Q: The target is a pyridoxamine 5'-phosphate oxidase family protein from Thermoplasmata, and the binder is a 71-residue minibinder.

Target sequence: MATIPANVIEKLNAPGTVKVLATADKAGQPHAIVCGSIISPSPDKMVVGEVLMHKSAANMAENPKATFMIAAGMEAYEIDVKNPVRVTEGPMLDAMNKEMEAIHLHANALWVFDVDAVYDQGANPKAGTKIA

Starting binder: FKNLNPRERRYQRQVRGALRRLREQGYEVSSVTEEDVHIAASIYASFYGLPFPADMPPYSPEEIEELWRAL

This is the structural model for those sequences.
Amino acid sequence: MATIPANVIEKLNAPGTVKVLATADKAGQPHAIVCGSIISPSPDKMVVGEVLMHKSAANMAENPKATFMIAAGMEAYEIDVKNPVRVTEGPMLDAMNKEMEAIHLHANALWVFDVDAVYDQGANPKAGTKIA
Amino acid sequence: FKNLNPRERRYQRQVRGALRRLREQGYEVSSVTEEDVHIAASIYASFYGLPFPADMPPYSPEEIEELWRAL
């Protein structure tokens, strides 16, 4: 079971970190979006809210391959995930939407993933190294 | 809930915030799982830019009920 290192979780939660979800259709055509609702609730999990998400959601429904990229300054981390689960109701989704009311956004669902691998992808000589 | 270190106190604070939100939305304590509560606390912390110790084990059902009663 892969887990996200503590320093990567700290960076993911820091203000100003850019968070990207990358998905692909069955043919392999990549699609990437910036999404502020990306969180890691535990070291082995990633969660994203389905907010204004059309192509990415369609991709995840037909192709389980997805990656998160987080970046701030010279640091960047790739978090590869597996086993996507779309959650369309219940207390987790309601918790997300309760907080989103303040910024006038709505998530149709949560997508929950297991962490598969983590790589350092920053602007440094060790970029591309698997760190979990 | 005795002798909590600073990390444990932050976790409990985030869980209490999340439980208050869930109760406001009409949930009963019996209708939420330990994992639901843990993830809701993570969401709460994330939206307020608060530290969340993601590696903390979820509270047990008994602990959740105790916190719920104390809201």

Where do they meet?

A: The site includes a target helix carrying Pro91, Met92, Asp94, Ala95, Met96, Lys98, Glu99 and Met100, and a target loop from Ile39 to Pro43. Every structure and outcome here is computed, so the rankings reflect predictions and not laboratory measurements. Each round alters the template, meaning the best design so far, and is compared with it.

Q: Round 1 is p.Phe47Val. What does that position do?

A: Phe47, in the binder's second helix, lies against target Met96, Glu99 and Met100. With valine the design ranks worse, and no reliable binding arrangement emerges. The short side chain probably cannot cover the methionines as the ring does.

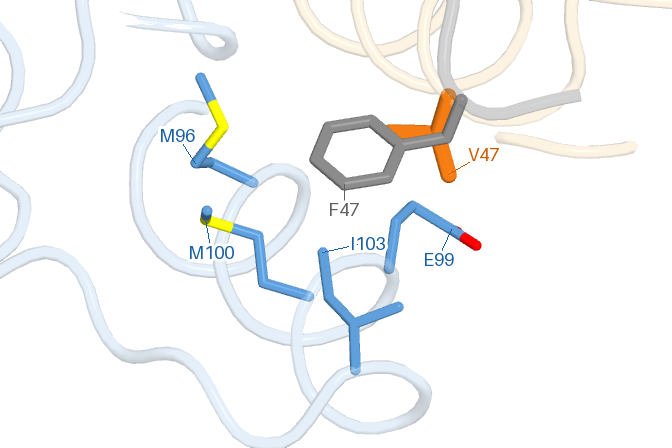
The change p.Phe47Val, with the old side chain gray, the new one orange, and target Met96, Glu99, Met100 and Ile103 blue. In every panel, a dashed line is a polar contact in that particular model; only those that persist from model to model count as bonds in the text.

Q: What about p.Ser31Glu in round 2?

A: Ser31, in a binder loop, has no consistent contact with the target. The variant ranks far better and becomes the template. Glu31 only grazes target Pro91, while binder Glu35 now meets target Met92. The effect may be indirect, since these contacts hardly explain its size.

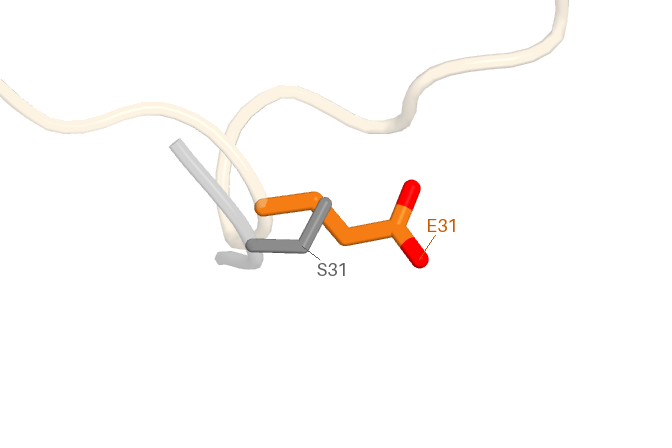
The change p.Ser31Glu, with no target residue near enough to draw.

Q: Round 3 moves next door, to p.Val32Leu.

A: Binder Val32 rests on target Pro91. Leucine ranks better and is kept. It touches the same proline, perhaps fitting more snugly with its longer reach, and binder Tyr48 now leans on its hydrogen-bond partner, target Glu99.

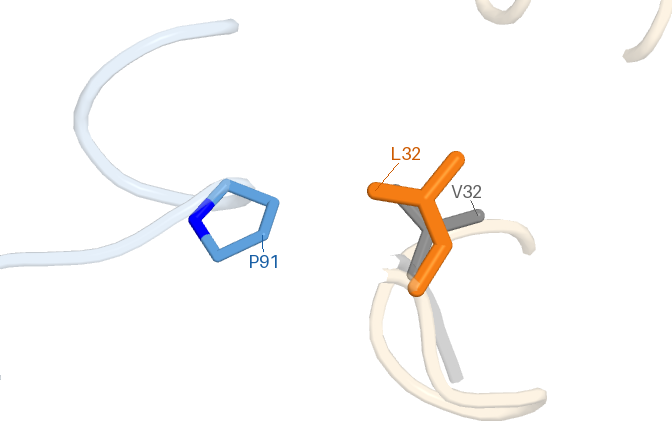
The change p.Val32Leu beside target Pro91.

Q: How does p.Phe47Asn fare in round 4?

A: This replaces the ring covering target Met96, Glu99 and Met100. It ranks far worse, and the binder's placement becomes uncertain. A small polar amide is likely a poor partner for greasy methionines.

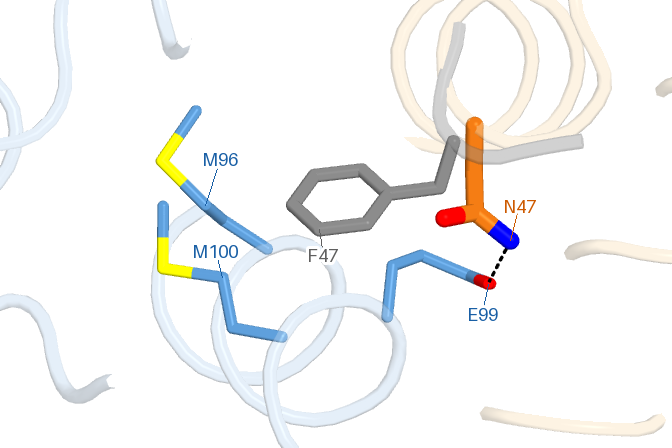
The change p.Phe47Asn with target Met96, Glu99 and Met100.

Q: Round 5 is p.Gln25His + p.Asp36Ile. What is replaced?

A: Gln25, in the binder's first helix, contacts target Asp94 and Lys98 and hydrogen-bonds to the Asp94 backbone. Asp36, in its second helix, touches target Pro91. The pair ranks far worse, with no dependable complex predicted. Neither change is tested alone, so the cause stays open.

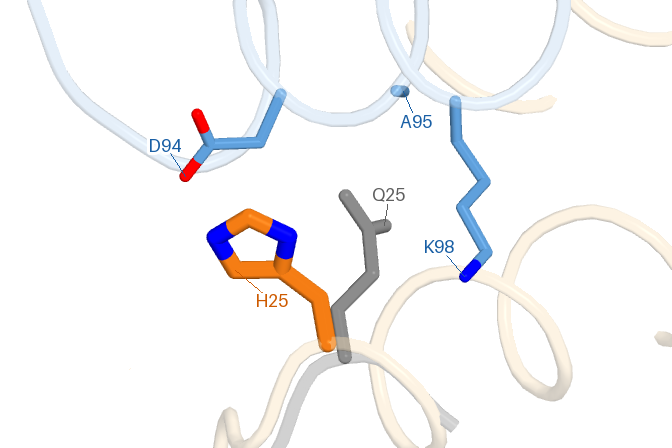
The change p.Gln25His with target Asp94, Ala95 and Lys98.

Q: And round 6, p.Leu22Trp + p.Tyr44Asn?

A: Leu22, in the binder's first helix, sits on target Pro91, while Tyr44, in its second, just brushes target Glu99. This variant ranks far worse and cannot be placed with confidence. Tryptophan may crowd the proline, or losing tyrosine may unsettle the binder's own packing.

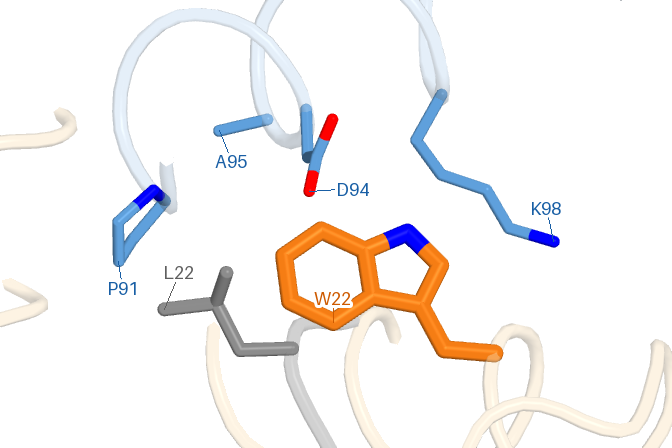
The change p.Leu22Trp, laid onto the earlier design's pose, with target Pro91, Asp94, Ala95 and Lys98.

Q: What happens with p.Ser42Asp + p.Asp55Ile in round 7?

A: Both face the target loop: the binder's helical Ser42 meets Pro41, and its loop residue Asp55 meets Pro43. Together the changes rank far worse, leaving the docking unclear. Burying a charge against that loop could be costly, though the isoleucine may contribute too.

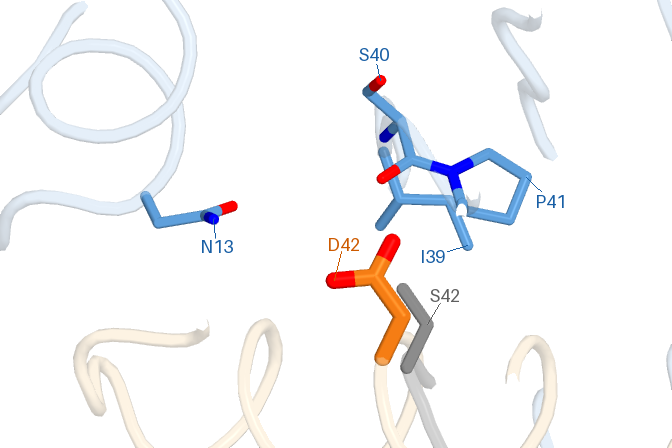
The change p.Ser42Asp with target Asn13, Ile39, Ser40 and Pro41.

Q: Round 8 brings p.Asp36Glu + p.Ala54Ser.

A: Binder Asp36 touches target Pro91, and Ala54, in a binder loop, touches target Ile9 and Ser42. The result ranks better, so both changes carry forward. Glu36 reaches target Met92 as well as Pro91, while Ser54 skims target Ile9 and Ser40 through Pro43. Glutamate's extra length may help, but its share cannot be separated. Contacts explain this only partly, because binder Ile43 loses target Ala95, and binder Phe47 loses target Met96 and Met100.

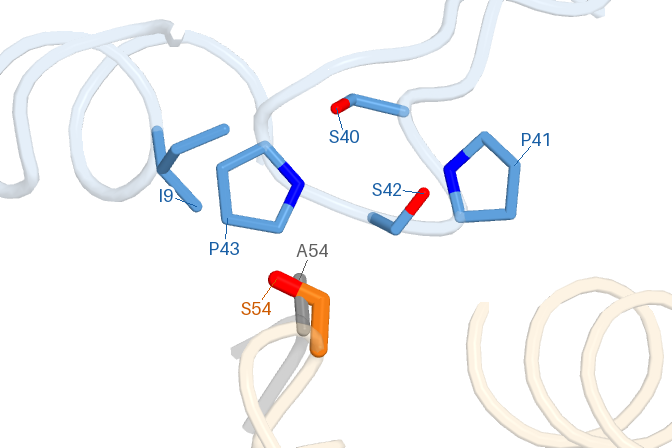
The change p.Ala54Ser with target Ile9 and Ser40 through Pro43.

Q: What does p.Ser42Asn do in round 9?

A: Binder Ser42 nestles against target Pro41. Asparagine there ranks far worse. It keeps Pro41, adds target Ile39 and hydrogen-bonds to the backbone of target Ser40. Elsewhere, binder Ile43 regains target Ala95, but binder Tyr48 loses its hydrogen bond to target Glu99. The larger side chain may shift the helix, gaining local contacts at the expense of overall fit.

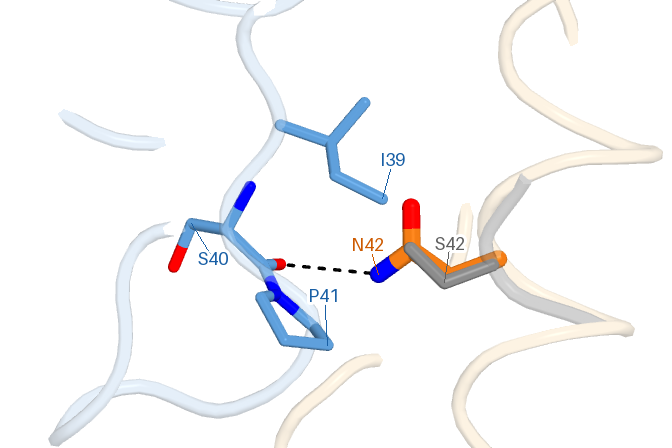
The change p.Ser42Asn with target Ile39, Ser40 and Pro41.

Q: And the combination p.Glu35Pro + p.Ser42Asn in round 10?

A: In the template, binder Glu35 lightly touches target Lys45, and binder Ser42 meets target Pro41. The combination ranks far worse and yields no trustworthy arrangement. Proline can disturb a helix, but the asparagine is already damaging alone, so proline's part is unknown.

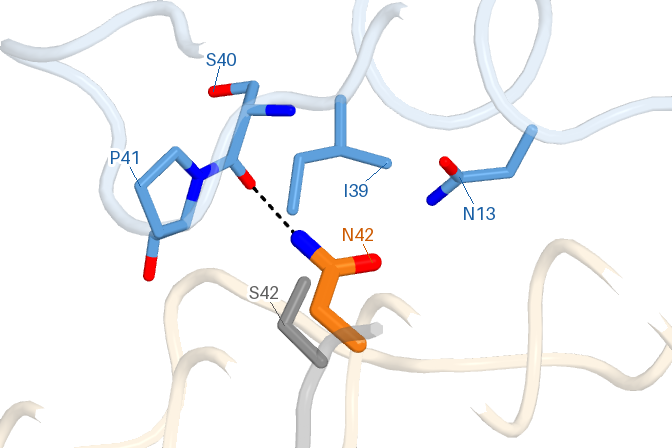
The change p.Ser42Asn with target Asn13, Ile39, Ser40 and Pro41.

Q: Round 11 is p.Glu36Tyr + p.Phe47Asp.

A: Binder Glu36 lies on target Pro91 and Met92, and binder Phe47 currently on target Glu99. The ranking is far worse, with the binder's position unresolved. Aspartate plausibly repels Glu99 while also giving up the ring's hydrophobic surface. The tyrosine's effect cannot be singled out.

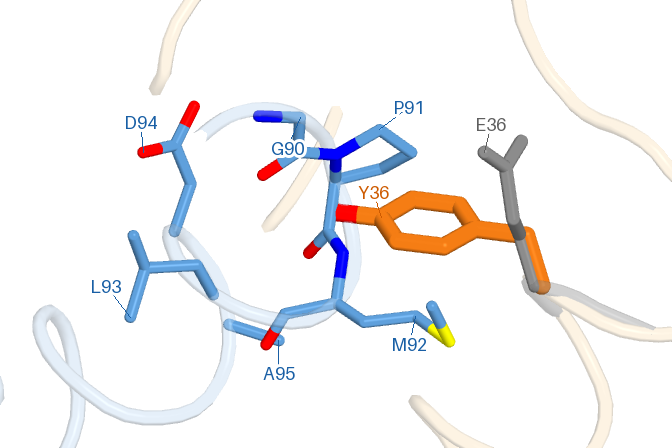
The change p.Glu36Tyr, laid onto the earlier design's pose, with target Gly90 through Ala95.

Q: How about p.Gln25Ile + p.Tyr48His in round 12?

A: Binder Gln25 contacts target Asp94 and Lys98, with a hydrogen bond to the Asp94 backbone. Binder Tyr48, in the second helix, rests against target Glu99 and hydrogen-bonds to it. This pair ranks better and joins the template. Ile25 keeps both neighbours without the hydrogen bond, His48 still bonds to Glu99, and binder Phe47 recovers target Met96 and Met100. The smaller histidine might let the adjacent ring settle, although either change could be responsible.

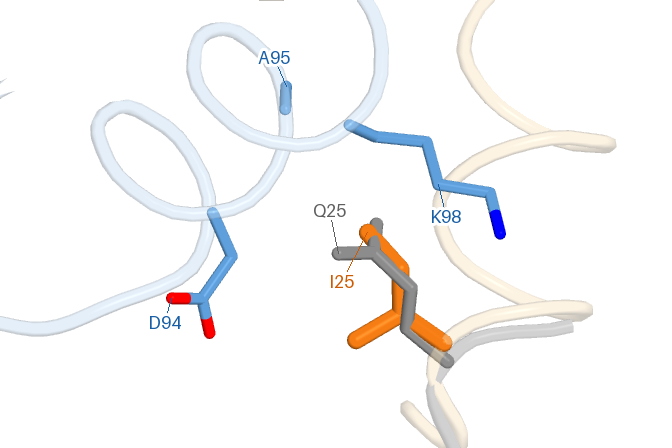
The change p.Gln25Ile with target Asp94, Ala95 and Lys98.

Q: What comes of p.Ile25Lys + p.Ser42Tyr in round 13?

A: Binder Ile25 spans target Asp94 and Lys98, and binder Ser42 abuts target Pro41. The design ranks far worse. Lys25 retains only Asp94, possibly repelled by Lys98. Tyr42 spreads over target Ile39, Ser40 and Pro41, hydrogen-bonding to target Asn13 and the Ser40 backbone, and binder Ile43 picks up target Ala95. As in round 9, bulk at binder position 42 may spoil the fit, though lysine could share the blame.

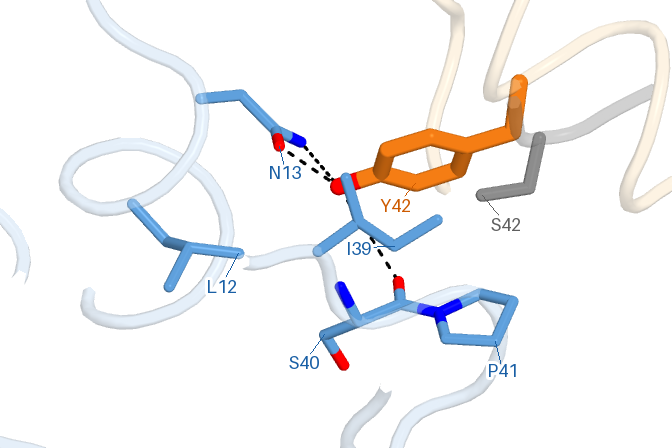
The change p.Ser42Tyr with target Leu12, Asn13, Ile39, Ser40 and Pro41.

Q: Round 14 is p.Ser54Thr.

A: Binder Ser54 makes only glancing contact with target Ile9 and Ser40 through Pro43. Threonine ranks about the same, so serine stays. Thr54 presses on target Pro41 and Ser42, and binder Ile43 reaches target Ile39, but binder Asp55 leaves target Pro43. The gains and the loss may cancel.

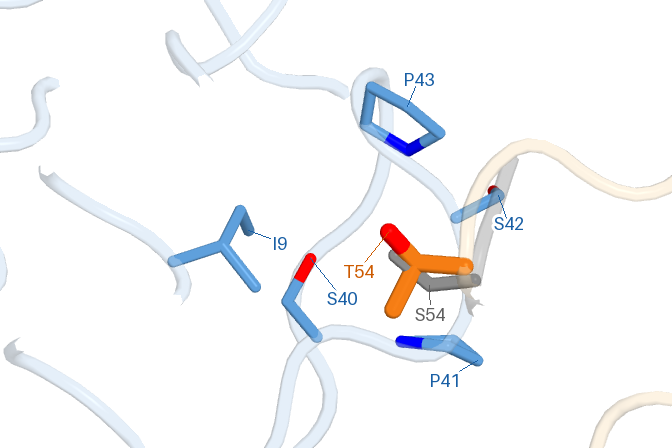
The change p.Ser54Thr with target Ile9 and Ser40 through Pro43.

Q: And p.Phe47Asn + p.His48Arg in round 15?

A: Binder Phe47 covers target Met96, Glu99 and Met100, while binder His48 hydrogen-bonds to that glutamate. Replacing both ranks worse. Asn47 touches and hydrogen-bonds to Glu99, and Arg48 forms a salt bridge with it, but binder Arg21 no longer lies against it. Position 47 also loses the methionines, and the polar bonds apparently do not compensate.

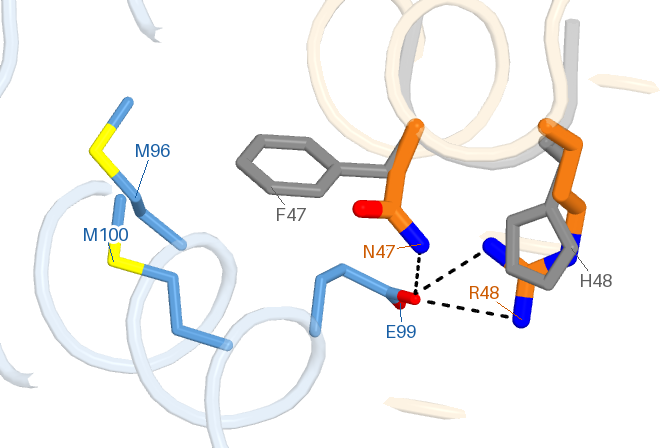
The changes p.Phe47Asn + p.His48Arg with target Met96, Glu99 and Met100.

Q: What about round 16, p.Arg21Glu + p.Leu32Asp?

A: Arg21, in the binder's first helix, lies against target Glu99 in a salt bridge, and binder Leu32 sits on target Pro91. The variant ranks far worse, without a convincing bound structure. Repulsion from Glu99 and a charge beside the nonpolar proline are both plausible causes.

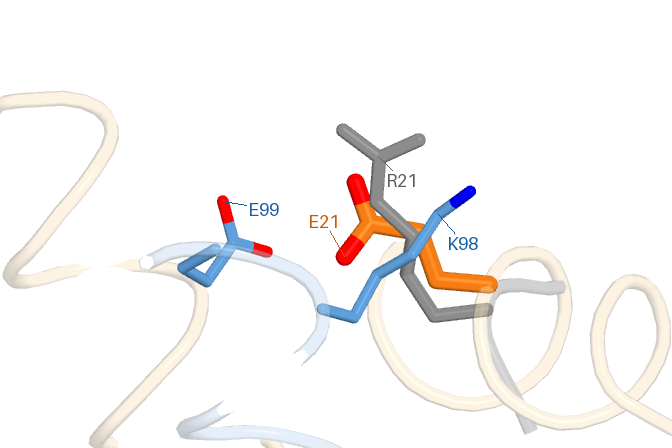
The change p.Arg21Glu with target Lys98 and Glu99.

Q: How does p.Ser54Arg do in round 17?

A: Binder Ser54 only skims target Ile9 and Ser40 through Pro43. With arginine the ranking is essentially unchanged, and the template stands. Arg54 lies against all those residues, hydrogen-bonding to target Ser40 and the backbone of target Ser42. Binder His38 also bonds to target Ser42, and binder Ile43 meets target Ile39. Why these additions bring no benefit is unclear.

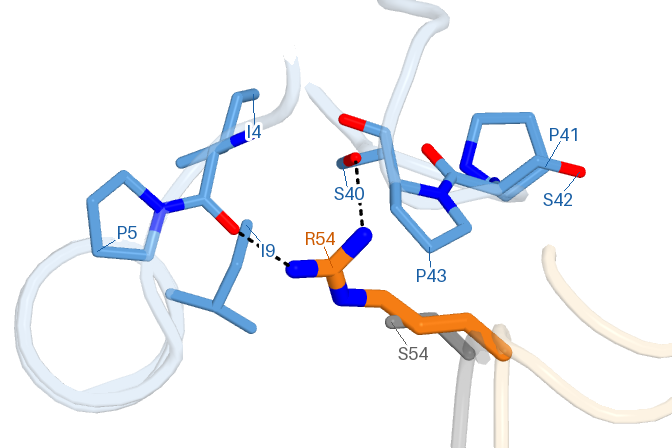
The change p.Ser54Arg with target Ile4, Pro5, Ile9 and Ser40 through Pro43.

Q: Which design is best overall?

A: The template from round 12, which ranks far better than the start and has a confidently predicted interface. It carries p.Gln25Ile + p.Ser31Glu + p.Val32Leu + p.Asp36Glu + p.Tyr48His + p.Ala54Ser.

Final sequence: FKNLNPRERRYQRQVRGALRRLREIGYEVSELTEEEVHIAASIYASFHGLPFPSDMPPYSPEEIEELWRAL

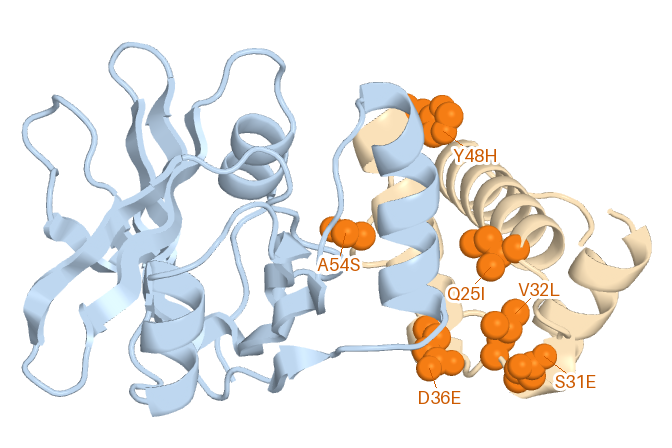
The whole final complex, with the target pale blue, the binder pale orange and side chains that differ from the start as orange spheres.

Q: So what does this target want from a binder?

A: The predictions favor hydrophobic cover along the target helix: binder Leu22 and Leu32 on Pro91, binder Ile39 on Met92, binder Ile43 on Met96, and binder Phe47 across Met96 and Met100. Polar partners complete it, with binder Arg21 and His48 engaging target Glu99, and binder Tyr27 hydrogen-bonding to target Asp94 and the Gly90 backbone. Binder Glu31 is favored for unclear reasons, while Ile25, Glu36, His48 and Ser54 earn their places only in pairs.

At the target loop, the predictions favor a small serine at binder position 42, with binder His38 bonding to the backbone of target Pro41 and binder Asp55 resting on target Pro43. Binder position 54 tolerates serine, threonine or arginine. Binder positions 27, 38, 39 and 43 are never varied, so their roles rest on modelled contacts alone.

The clearest things to avoid are a smaller or polar residue at binder position 47 and a larger one at 42. Acidic residues at 21 and 32 together are also disfavored. Extra contacts do not by themselves mean stronger predicted binding.